The target was a bacterial RelE/StbE family addiction module toxin.

Target sequence: MRFLYSKNAQKQFKKLDSAIQKRIKDYTQELQKLENPRKRGKALAGNLSGFWRYRVGDYRIICEIIDSELIIYAINITHRSRAYQ

Starting antibody Fv, with heavy chain (HC) and light chain (LC) each numbered sequentially: VH: QVQLVQSGAEVKKPGSSVKVSCKASGGTFSDDAISWVRQAPGQGLEWMGGIIFDFDTANYAQKFQGRVTITADESTSTAYMELSSLRSEDTAVYYCARRRREFDDSGKSYKEYIDIWGQGTTVTVSS VL: QSALTQPASVSASPGQSITISCTGTSSDVGRRVTVSWYQQHPGKAPKLLIFDVSQRPSGVSHRFSGSKSGNTASLTISGLQAEDEADYYCSSWGVNRPGVFGTGTKVTVL

Folding the sequences together gives this model.
Amino acid sequence: MRFLYSKNAQKQFKKLDSAIQKRIKDYTQELQKLENPRKRGKALAGNLSGFWRYRVGDYRIICEIIDSELIIYAINITHRSRAYQ
Amino acid sequence: QVQLVQSGAEVKKPGSSVKVSCKASGGTFSDDAISWVRQAPGQGLEWMGGIIFDFDTANYAQKFQGRVTITADESTSTAYMELSSLRSEDTAVYYCARRRREFDDSGKSYKEYIDIWGQGTTVTVSS
Amino acid sequence: QSALTQPASVSASPGQSITISCTGTSSDVGRRVTVSWYQQHPGKAPKLLIFDVSQRPSGVSHRFSGSKSGNTASLTISGLQAEDEADYYCSSWGVNRPGVFGTGTKVTVL
């Protein structure tokens, strides 16, 4: 599957320091090799039902998994403490 | 302020096709989606399909699958809807609409809604 | 194929309050993410009134309010005015699923 970023997620990614950027890139490269991208991360519930979440360090990456297009689409990258406040 | 400007009214014969354009003015599309919604005379709003500009992927209501093609050109901020094999029951006003997809600052909640509608394009299908 | 059910029409006198219901044909209204409301005057495009169940965009009168309970969303118009005479539609949107519109409600100001 391909891993793509929304324009909002690209802006969020660009604001991260280079160490975190590298960790996210490495993580997403490994995700793209999986037959089933749902082998990692967790489904979100409630108001976020239908989204999938991955974690890299202190950041969470909220994605849509679009099976028909073979795309993992990141739409939001936030620090874990902000995401739960 | 962003406006959606659609192409002009069309009169078509049954069995032909129509292609309606929708251009963003005063702004651009971003990671938002464009939806196409039609309204037959005296009837309600009916979602036909939509497209997300970032990866050019369209999805369609089952009723229109195989007859509708939705495309976009991000460089011109223009979306297109083409409906083929027209029938008299396809006579309607066709709207493009910008669908917003937003997380709050906490990333805890998510909302989707249409914030801007085009002016509509009347398509008349008659023999 | 499913549509959200709304009353076909509602009438009231100026100054009164009305409530328009929007009920899912399944439990998706209660589970899935957002409900929005649109106003459409004759010959005009729809206009956003309420998003995320109860949020008003800038420029929309405080006389419009929204709520949700179980599988039913509601739009309330208080202090009804002549310009509120229009068609009103609810809509429900979910992640990676087609949008669903309500059947529409004609509001008549007597």

All structures and changes in binding here came from computation, not from measurement.

Round 1 changed HC D to N at position 31, D to E at 54 and Y to F at 110, plus LC R to K at 31. Predicted binding afterwards was about the same. HC N31 still touched target S6 but lost the aspartate's hydrogen bonds. HC E54 kept a hydrogen bond to the backbone of target K7, while giving up the salt bridge to K7 and the bond to Y73. HC F110 lay against target F51 as the tyrosine had, and LC position 31 made no lasting contact either way. New contacts elsewhere, including a salt bridge from HC D56 to target R2, may have offset the losses. The starting design remained the baseline.

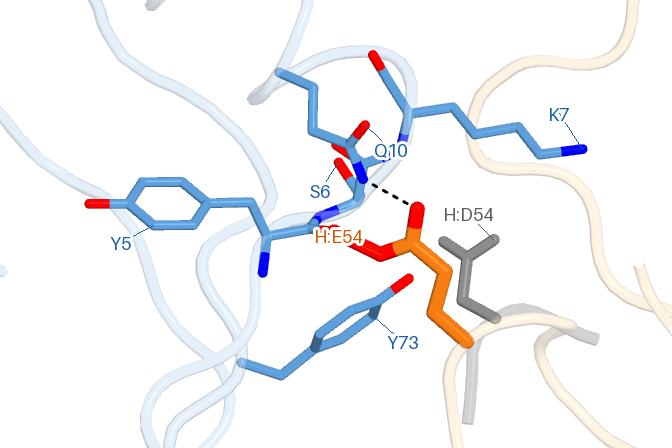
HC D to E at position 54 near target S6, K7 and Y73, with the old side chain gray, the new one orange and target residues blue. Here and below, any dashes link polar atoms that lie close in one sampled model; the text goes by what most predictions agree on, which may be fewer bonds.

Round 2 changed HC T to P at position 57 and Y to S at 110. This variant, modelled with the target, was seemingly a weaker binder and had no reliable pose. HC T57 had rested against target E69, and HC Y110 against target F51. Proline restricts the backbone and serine cannot cover an aromatic ring, so either could have been responsible.

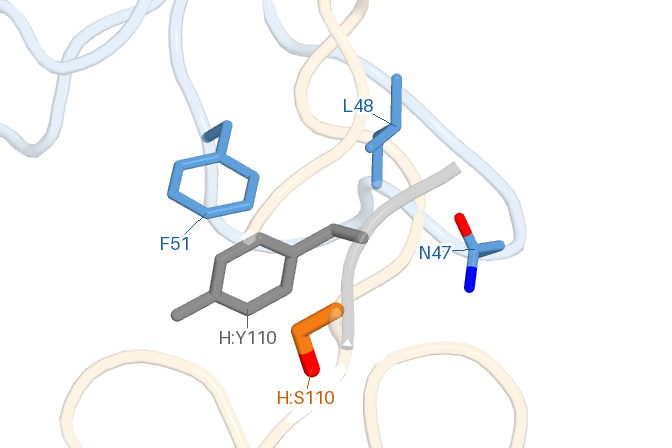
HC Y to S at position 110, overlaid on the earlier pose beside target N47, L48 and F51.

In round 3, HC F to Y at position 103 and S to R at 109 were predicted to reduce binding. The variant could not be placed with confidence. HC F103 had sat among target L48, F51, I62, I75 and N76, a mostly hydrophobic pocket where an added hydroxyl might be costly to bury. HC S109 had only grazed target N47 and L48, and arginine may have crowded them.

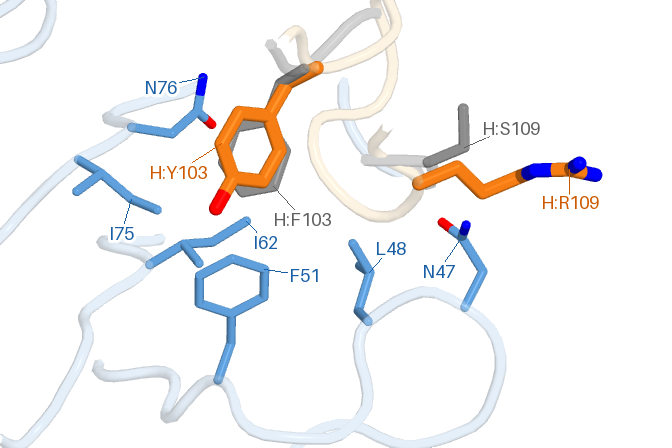
HC F to Y at position 103 and S to R at 109, overlaid on the earlier pose with target N47, L48, F51, I62 and I75.

Round 4 changed HC R to V at position 101 and Y to I at 110. Binding was computed to be weaker, with no dependable pose. Valine could not replace the salt bridge from HC R101 to target E64, and branched isoleucine probably suited target F51 less well than a flat ring did.

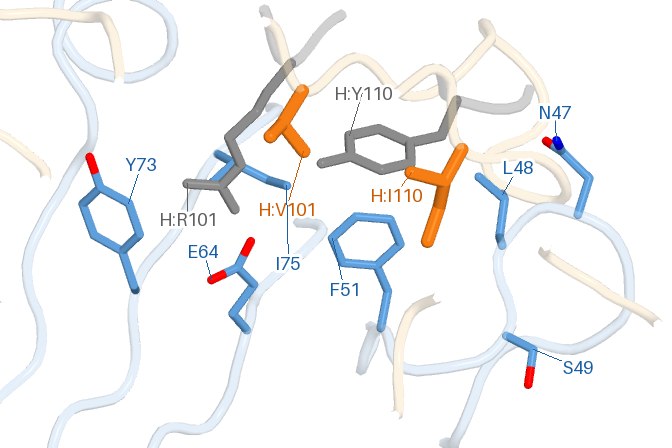
HC R to V at position 101 and Y to I at 110, overlaid on the earlier pose with target L48, F51 and E64.

Round 5 combined HC T to Y at position 57, R to Y at 100 and K to L at 108 with LC T to S at 34. The modelled variant appeared to bind more weakly, and its placement was uncertain. Only HC T57, against target E69, had made a firm contact, while HC K108 had brushed target L48, R60 and their neighbours. Tyrosine may have been too bulky at 57, but the contacts did not single out a cause.

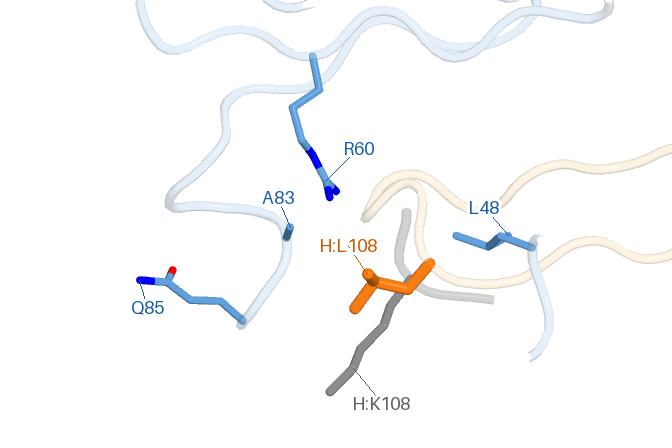
HC K to L at position 108 with target L48, R60, A83 and Q85.

In round 6, HC F to L at position 55, R to E at 101, G to F at 107 and S to P at 109 lowered predicted binding. No trustworthy pose emerged. HC F55 had covered target L4, I66, I71 and Y73, and leucine offered less surface. HC E101 put a negative charge where arginine had paired with target E64. The other two mutations may have distorted CDR-H3, where the backbone of HC G107 had hydrogen-bonded to target R60.

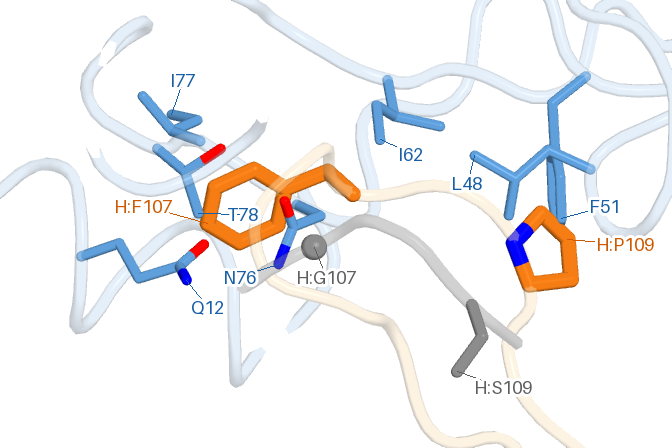
HC G to F at position 107 and S to P at 109, overlaid on the earlier pose with target L48, F51, N76 and T78.

Round 7 changed LC R to Y at position 32 and V to N at 33. Predicted binding was stronger. Neither original residue had held a steady contact. LC Y32 now packed against target N47 and S49 and hydrogen-bonded to the S49 backbone, while LC N33 just reached N47. Tyrosine, offering both a broad face and a polar tip, plausibly suited this polar loop. Elsewhere, LC N96 met target E64, and HC D54 lost its salt bridge to target K7. This became the baseline.

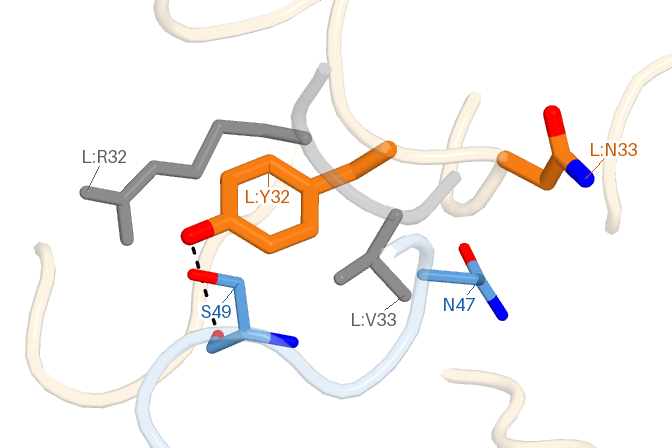
LC R to Y at position 32 and V to N at 33 with target N47 and S49.

Round 8 changed HC F to Q at position 53 and Y to L at 110. In the model, this variant looked like a much weaker binder, with no settled pose. HC Y110 had been covering target L48 and F51, and leucine may have been a poor substitute despite being hydrophobic. HC F53 had no regular target contact, though it could have supported the shape of CDR-H2.

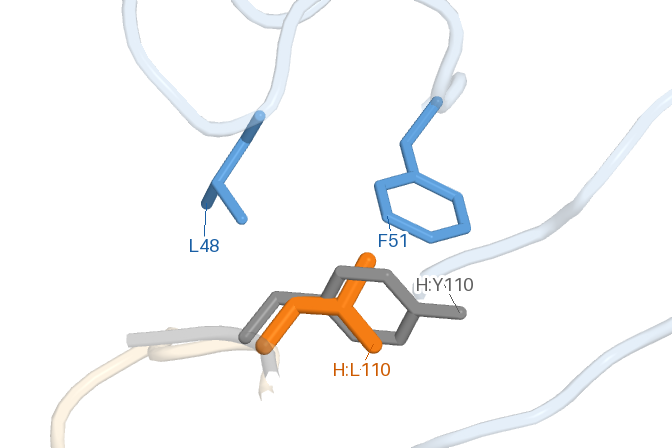
HC Y to L at position 110, overlaid on the earlier pose with target L48 and F51.

In round 9, HC F to K at position 53 and Y to R at 110 were predicted to reduce binding sharply. The pose was again unreliable. A charged arginine would be a poor match for target L48 and F51, but because HC F53 also changed in both rounds, the two positions could not be separated.

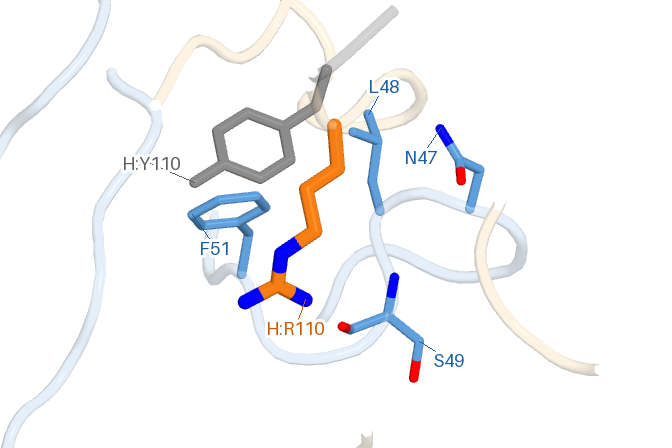
HC Y to R at position 110, overlaid on the earlier pose with target N47, L48, S49 and F51.

Round 10 changed HC F to I at position 29 and D to W at 31. Computed binding was far weaker, and the complex could not be confidently modelled. HC D31 had hydrogen-bonded to target S6 and the backbone of K7 and N8, a close approach that may have left no room for tryptophan. HC F29 had no steady contact, but this position commonly anchors CDR-H1.

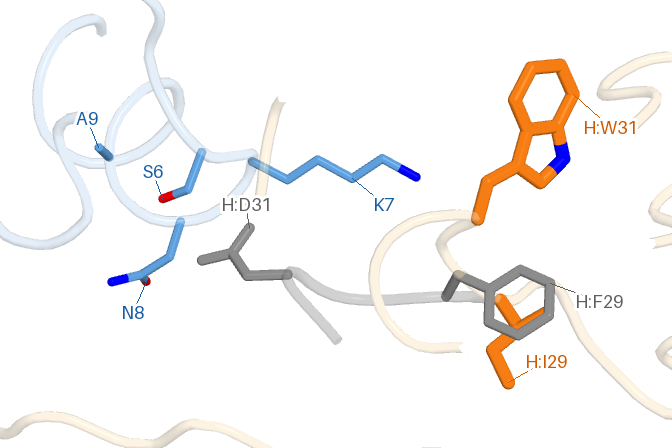
HC F to I at position 29 and D to W at 31, overlaid on the earlier pose with target S6, K7 and N8.

Round 11 changed HC D to G at position 31, F to Y at 55, R to V at 100 and K to S at 108. The modelled variant was seemingly a stronger binder. HC Y55 kept the ring's contacts with target I66, I71 and Y73, HC V100 stayed clear of the target, and HC S108 only skimmed target L48. HC G31 gave up all the aspartate's contacts, and LC N96 lost its packing against target E64, so the contacts did not explain the gain. The hydrogen bonds at 31 were apparently dispensable, which pointed toward bulk or the accompanying mutation as the problem in round 10. All four mutations entered the baseline.

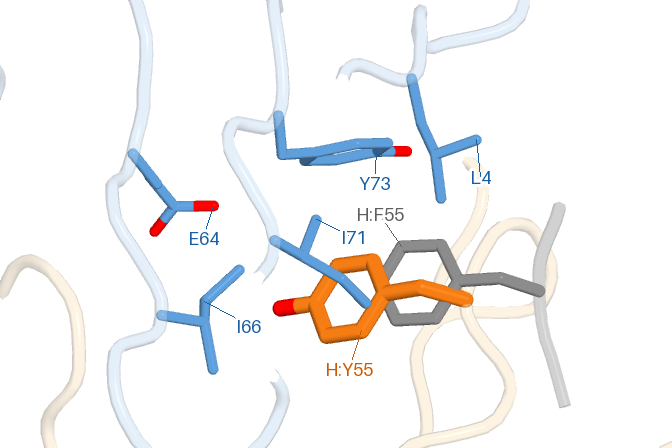
HC F to Y at position 55 with target L4, I66, I71 and Y73.

In round 12, HC F to L at position 103 and LC V to A at 95 greatly reduced predicted binding. No convincing pose was found. HC F103 had filled the pocket around target L48, F51 and I62, and LC V95 had lain against target G50 and F51. Both replacements were smaller, so they probably left gaps around F51.

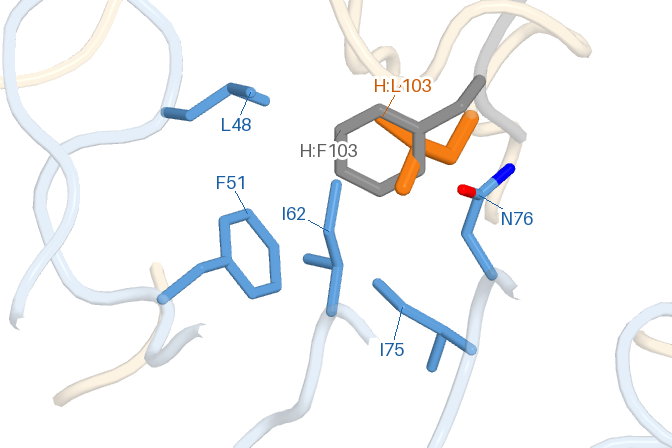
HC F to L at position 103 with target L48, F51, I62, I75 and N76.

Round 13 changed HC D to G at position 56 and T to I at 57. Binding was predicted to be stronger. HC I57 kept the contact with target E69 and added I71, a natural partner for a branched hydrophobic side chain. HC G56 made no steady contact, but its flexibility may have let the loop resettle. HC Y55 left target I66, packed against L4, and hydrogen-bonded to Q10 and the Y5 backbone, while HC D54 lost its hold on target Y73. The pair was carried into the baseline.

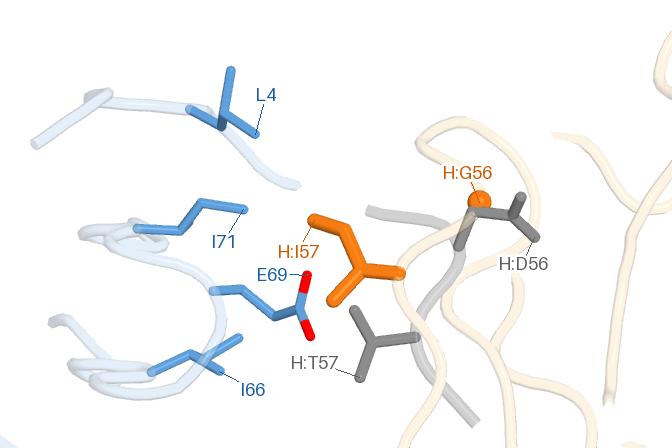
HC D to G at position 56 and T to I at 57 with target L4, I66, E69 and I71.

Round 14 changed HC Y to G at position 55 and LC N to L at 33. Modelled with the target, this variant seemed to bind far more weakly. Glycine lost the tyrosine's packing against target L4, Y5 and Y73, along with both hydrogen bonds. LC L33 gained contact with target G46 and N47, but LC Y32 lost its N47 contact and its bond to S49. New contacts from HC D54 and I57 apparently could not compensate.

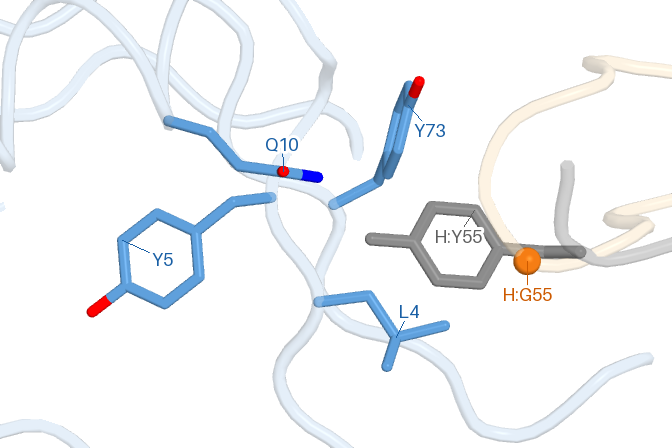
HC Y to G at position 55 with target L4, Y5, Q10 and Y73.

In round 15, HC Y to E at position 55 and G to R at 107 were computed to cut binding severely, and the pose was unresolved. Glutamate put a charge where a ring had covered target L4 and Y73. Arginine added bulk and positive charge where HC G107 had bonded to target R60, itself positive.

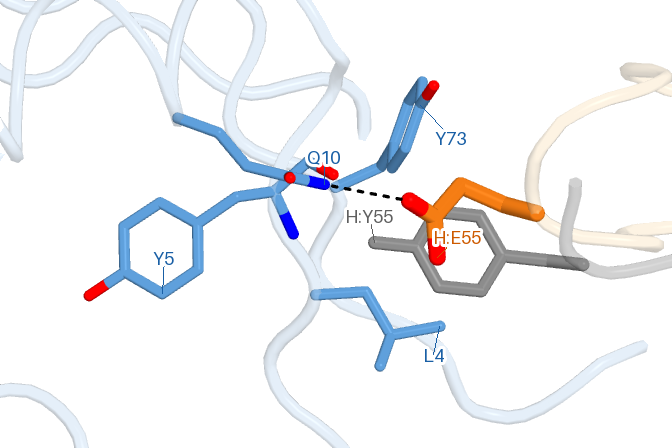
HC Y to E at position 55 with target L4, Y5, Q10 and Y73.

Round 16 changed LC D to N at position 28 and P to R at 98. Predicted binding was stronger. Neither position held a target contact before or after, but LC R97 now packed against target E64. Removing the neighbouring proline may have freed CDR-L3 to reach that acidic residue, although neither mutation was tried alone. Both joined the baseline.

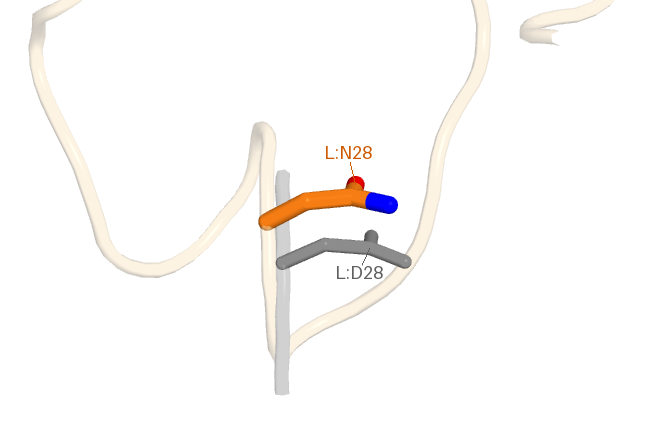
LC D to N at position 28, with no target residue near enough to show.

Round 17 combined HC F to W at position 103, S to L at 108 and Y to W at 110 with LC V to Q at 95. The modelled variant was seemingly a far weaker binder. HC W103 touched the same pocket residues as phenylalanine, HC W110 reached target L48 as well as F51, and HC L108 remained peripheral. However, LC Q95 lost target F51, HC D54 lost its regained salt bridge to target K7, and HC I57 left target E69. The larger rings may have shifted the whole fit.

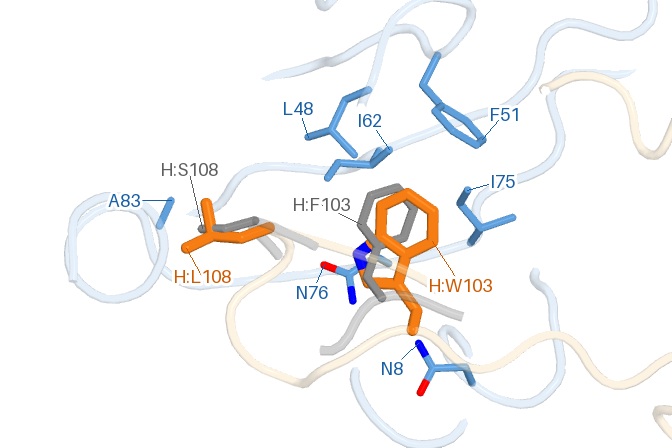
HC F to W at position 103 and S to L at 108 with target L48, F51, I62, I75 and N76.

In round 18, HC I to M at position 57 and LC N to Y at 96 reduced predicted binding substantially. HC M57 left target E69, kept I71 and reached I66 and Y73. LC Y96 only grazed target G50 and E64, and HC D54 gained a bond to the target K7 backbone. These contacts did not account for so large a drop.

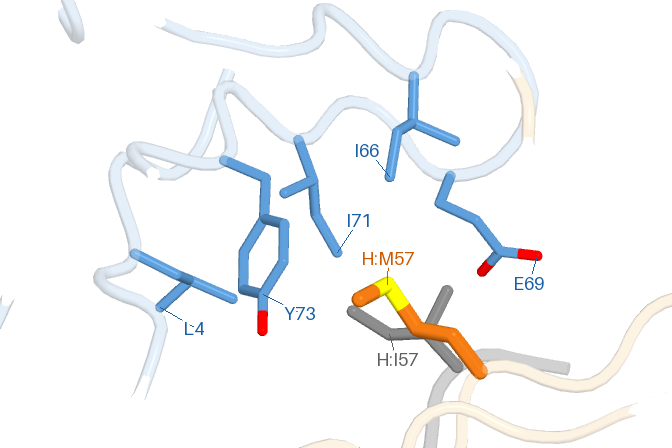
HC I to M at position 57 with target L4, I66, E69, I71 and Y73.

The best design was the round 16 baseline, carrying the mutations from rounds 7, 11, 13 and 16. It had a confidently modelled interface and was predicted to bind far better than the start.

Its sequence: VH: QVQLVQSGAEVKKPGSSVKVSCKASGGTFSGDAISWVRQAPGQGLEWMGGIIFDYGIANYAQKFQGRVTITADESTSTAYMELSSLRSEDTAVYYCARRVREFDDSGSSYKEYIDIWGQGTTVTVSS VL: QSALTQPASVSASPGQSITISCTGTSSNVGRYNTVSWYQQHPGKAPKLLIFDVSQRPSGVSHRFSGSKSGNTASLTISGLQAEDEADYYCSSWGVNRRGVFGTGTKVTVL

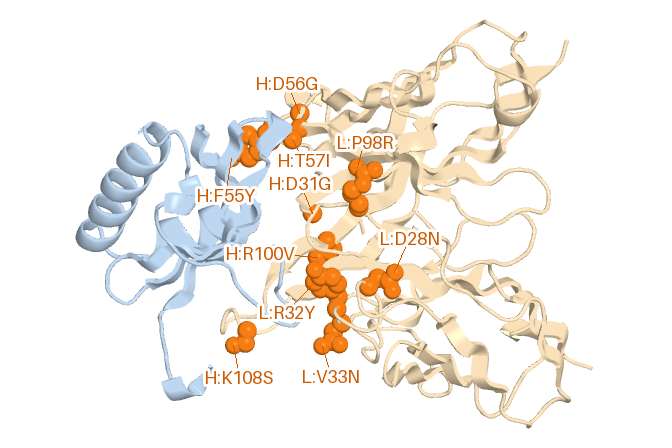
The whole final complex, with the target pale blue, the binder pale orange and side chains that differ from the start as orange spheres.

The predictions favored well-fitted aromatics on two target patches. The pocket of L48, F51, I62, I75 and N76 suited phenylalanine at HC 103, with a tyrosine-sized ring at HC 110 and valine at LC 95 also covering F51. The strand surface around L4 and Y73 suited tyrosine at HC 55, which could also hydrogen-bond to Q10 and the Y5 backbone, while isoleucine at HC 57 met E69 and I71.

Around those patches, the favored design placed tyrosine at LC 32 against the target's N47 to S49 loop, arginines at HC 101 and LC 97 to pair with target E64, and aspartates at HC 54 and HC 32 against target K7 and Y73, respectively. Glycine at HC 107 bonded to target R60 through its backbone.

Since every round changed several residues, the cautions rest on combinations. The predictions disfavored resizing HC F103 or adding a hydroxyl to it, removing the ring at HC 55 or 110, replacing HC R101 or LC V95, and adding large side chains at HC 31 or 107.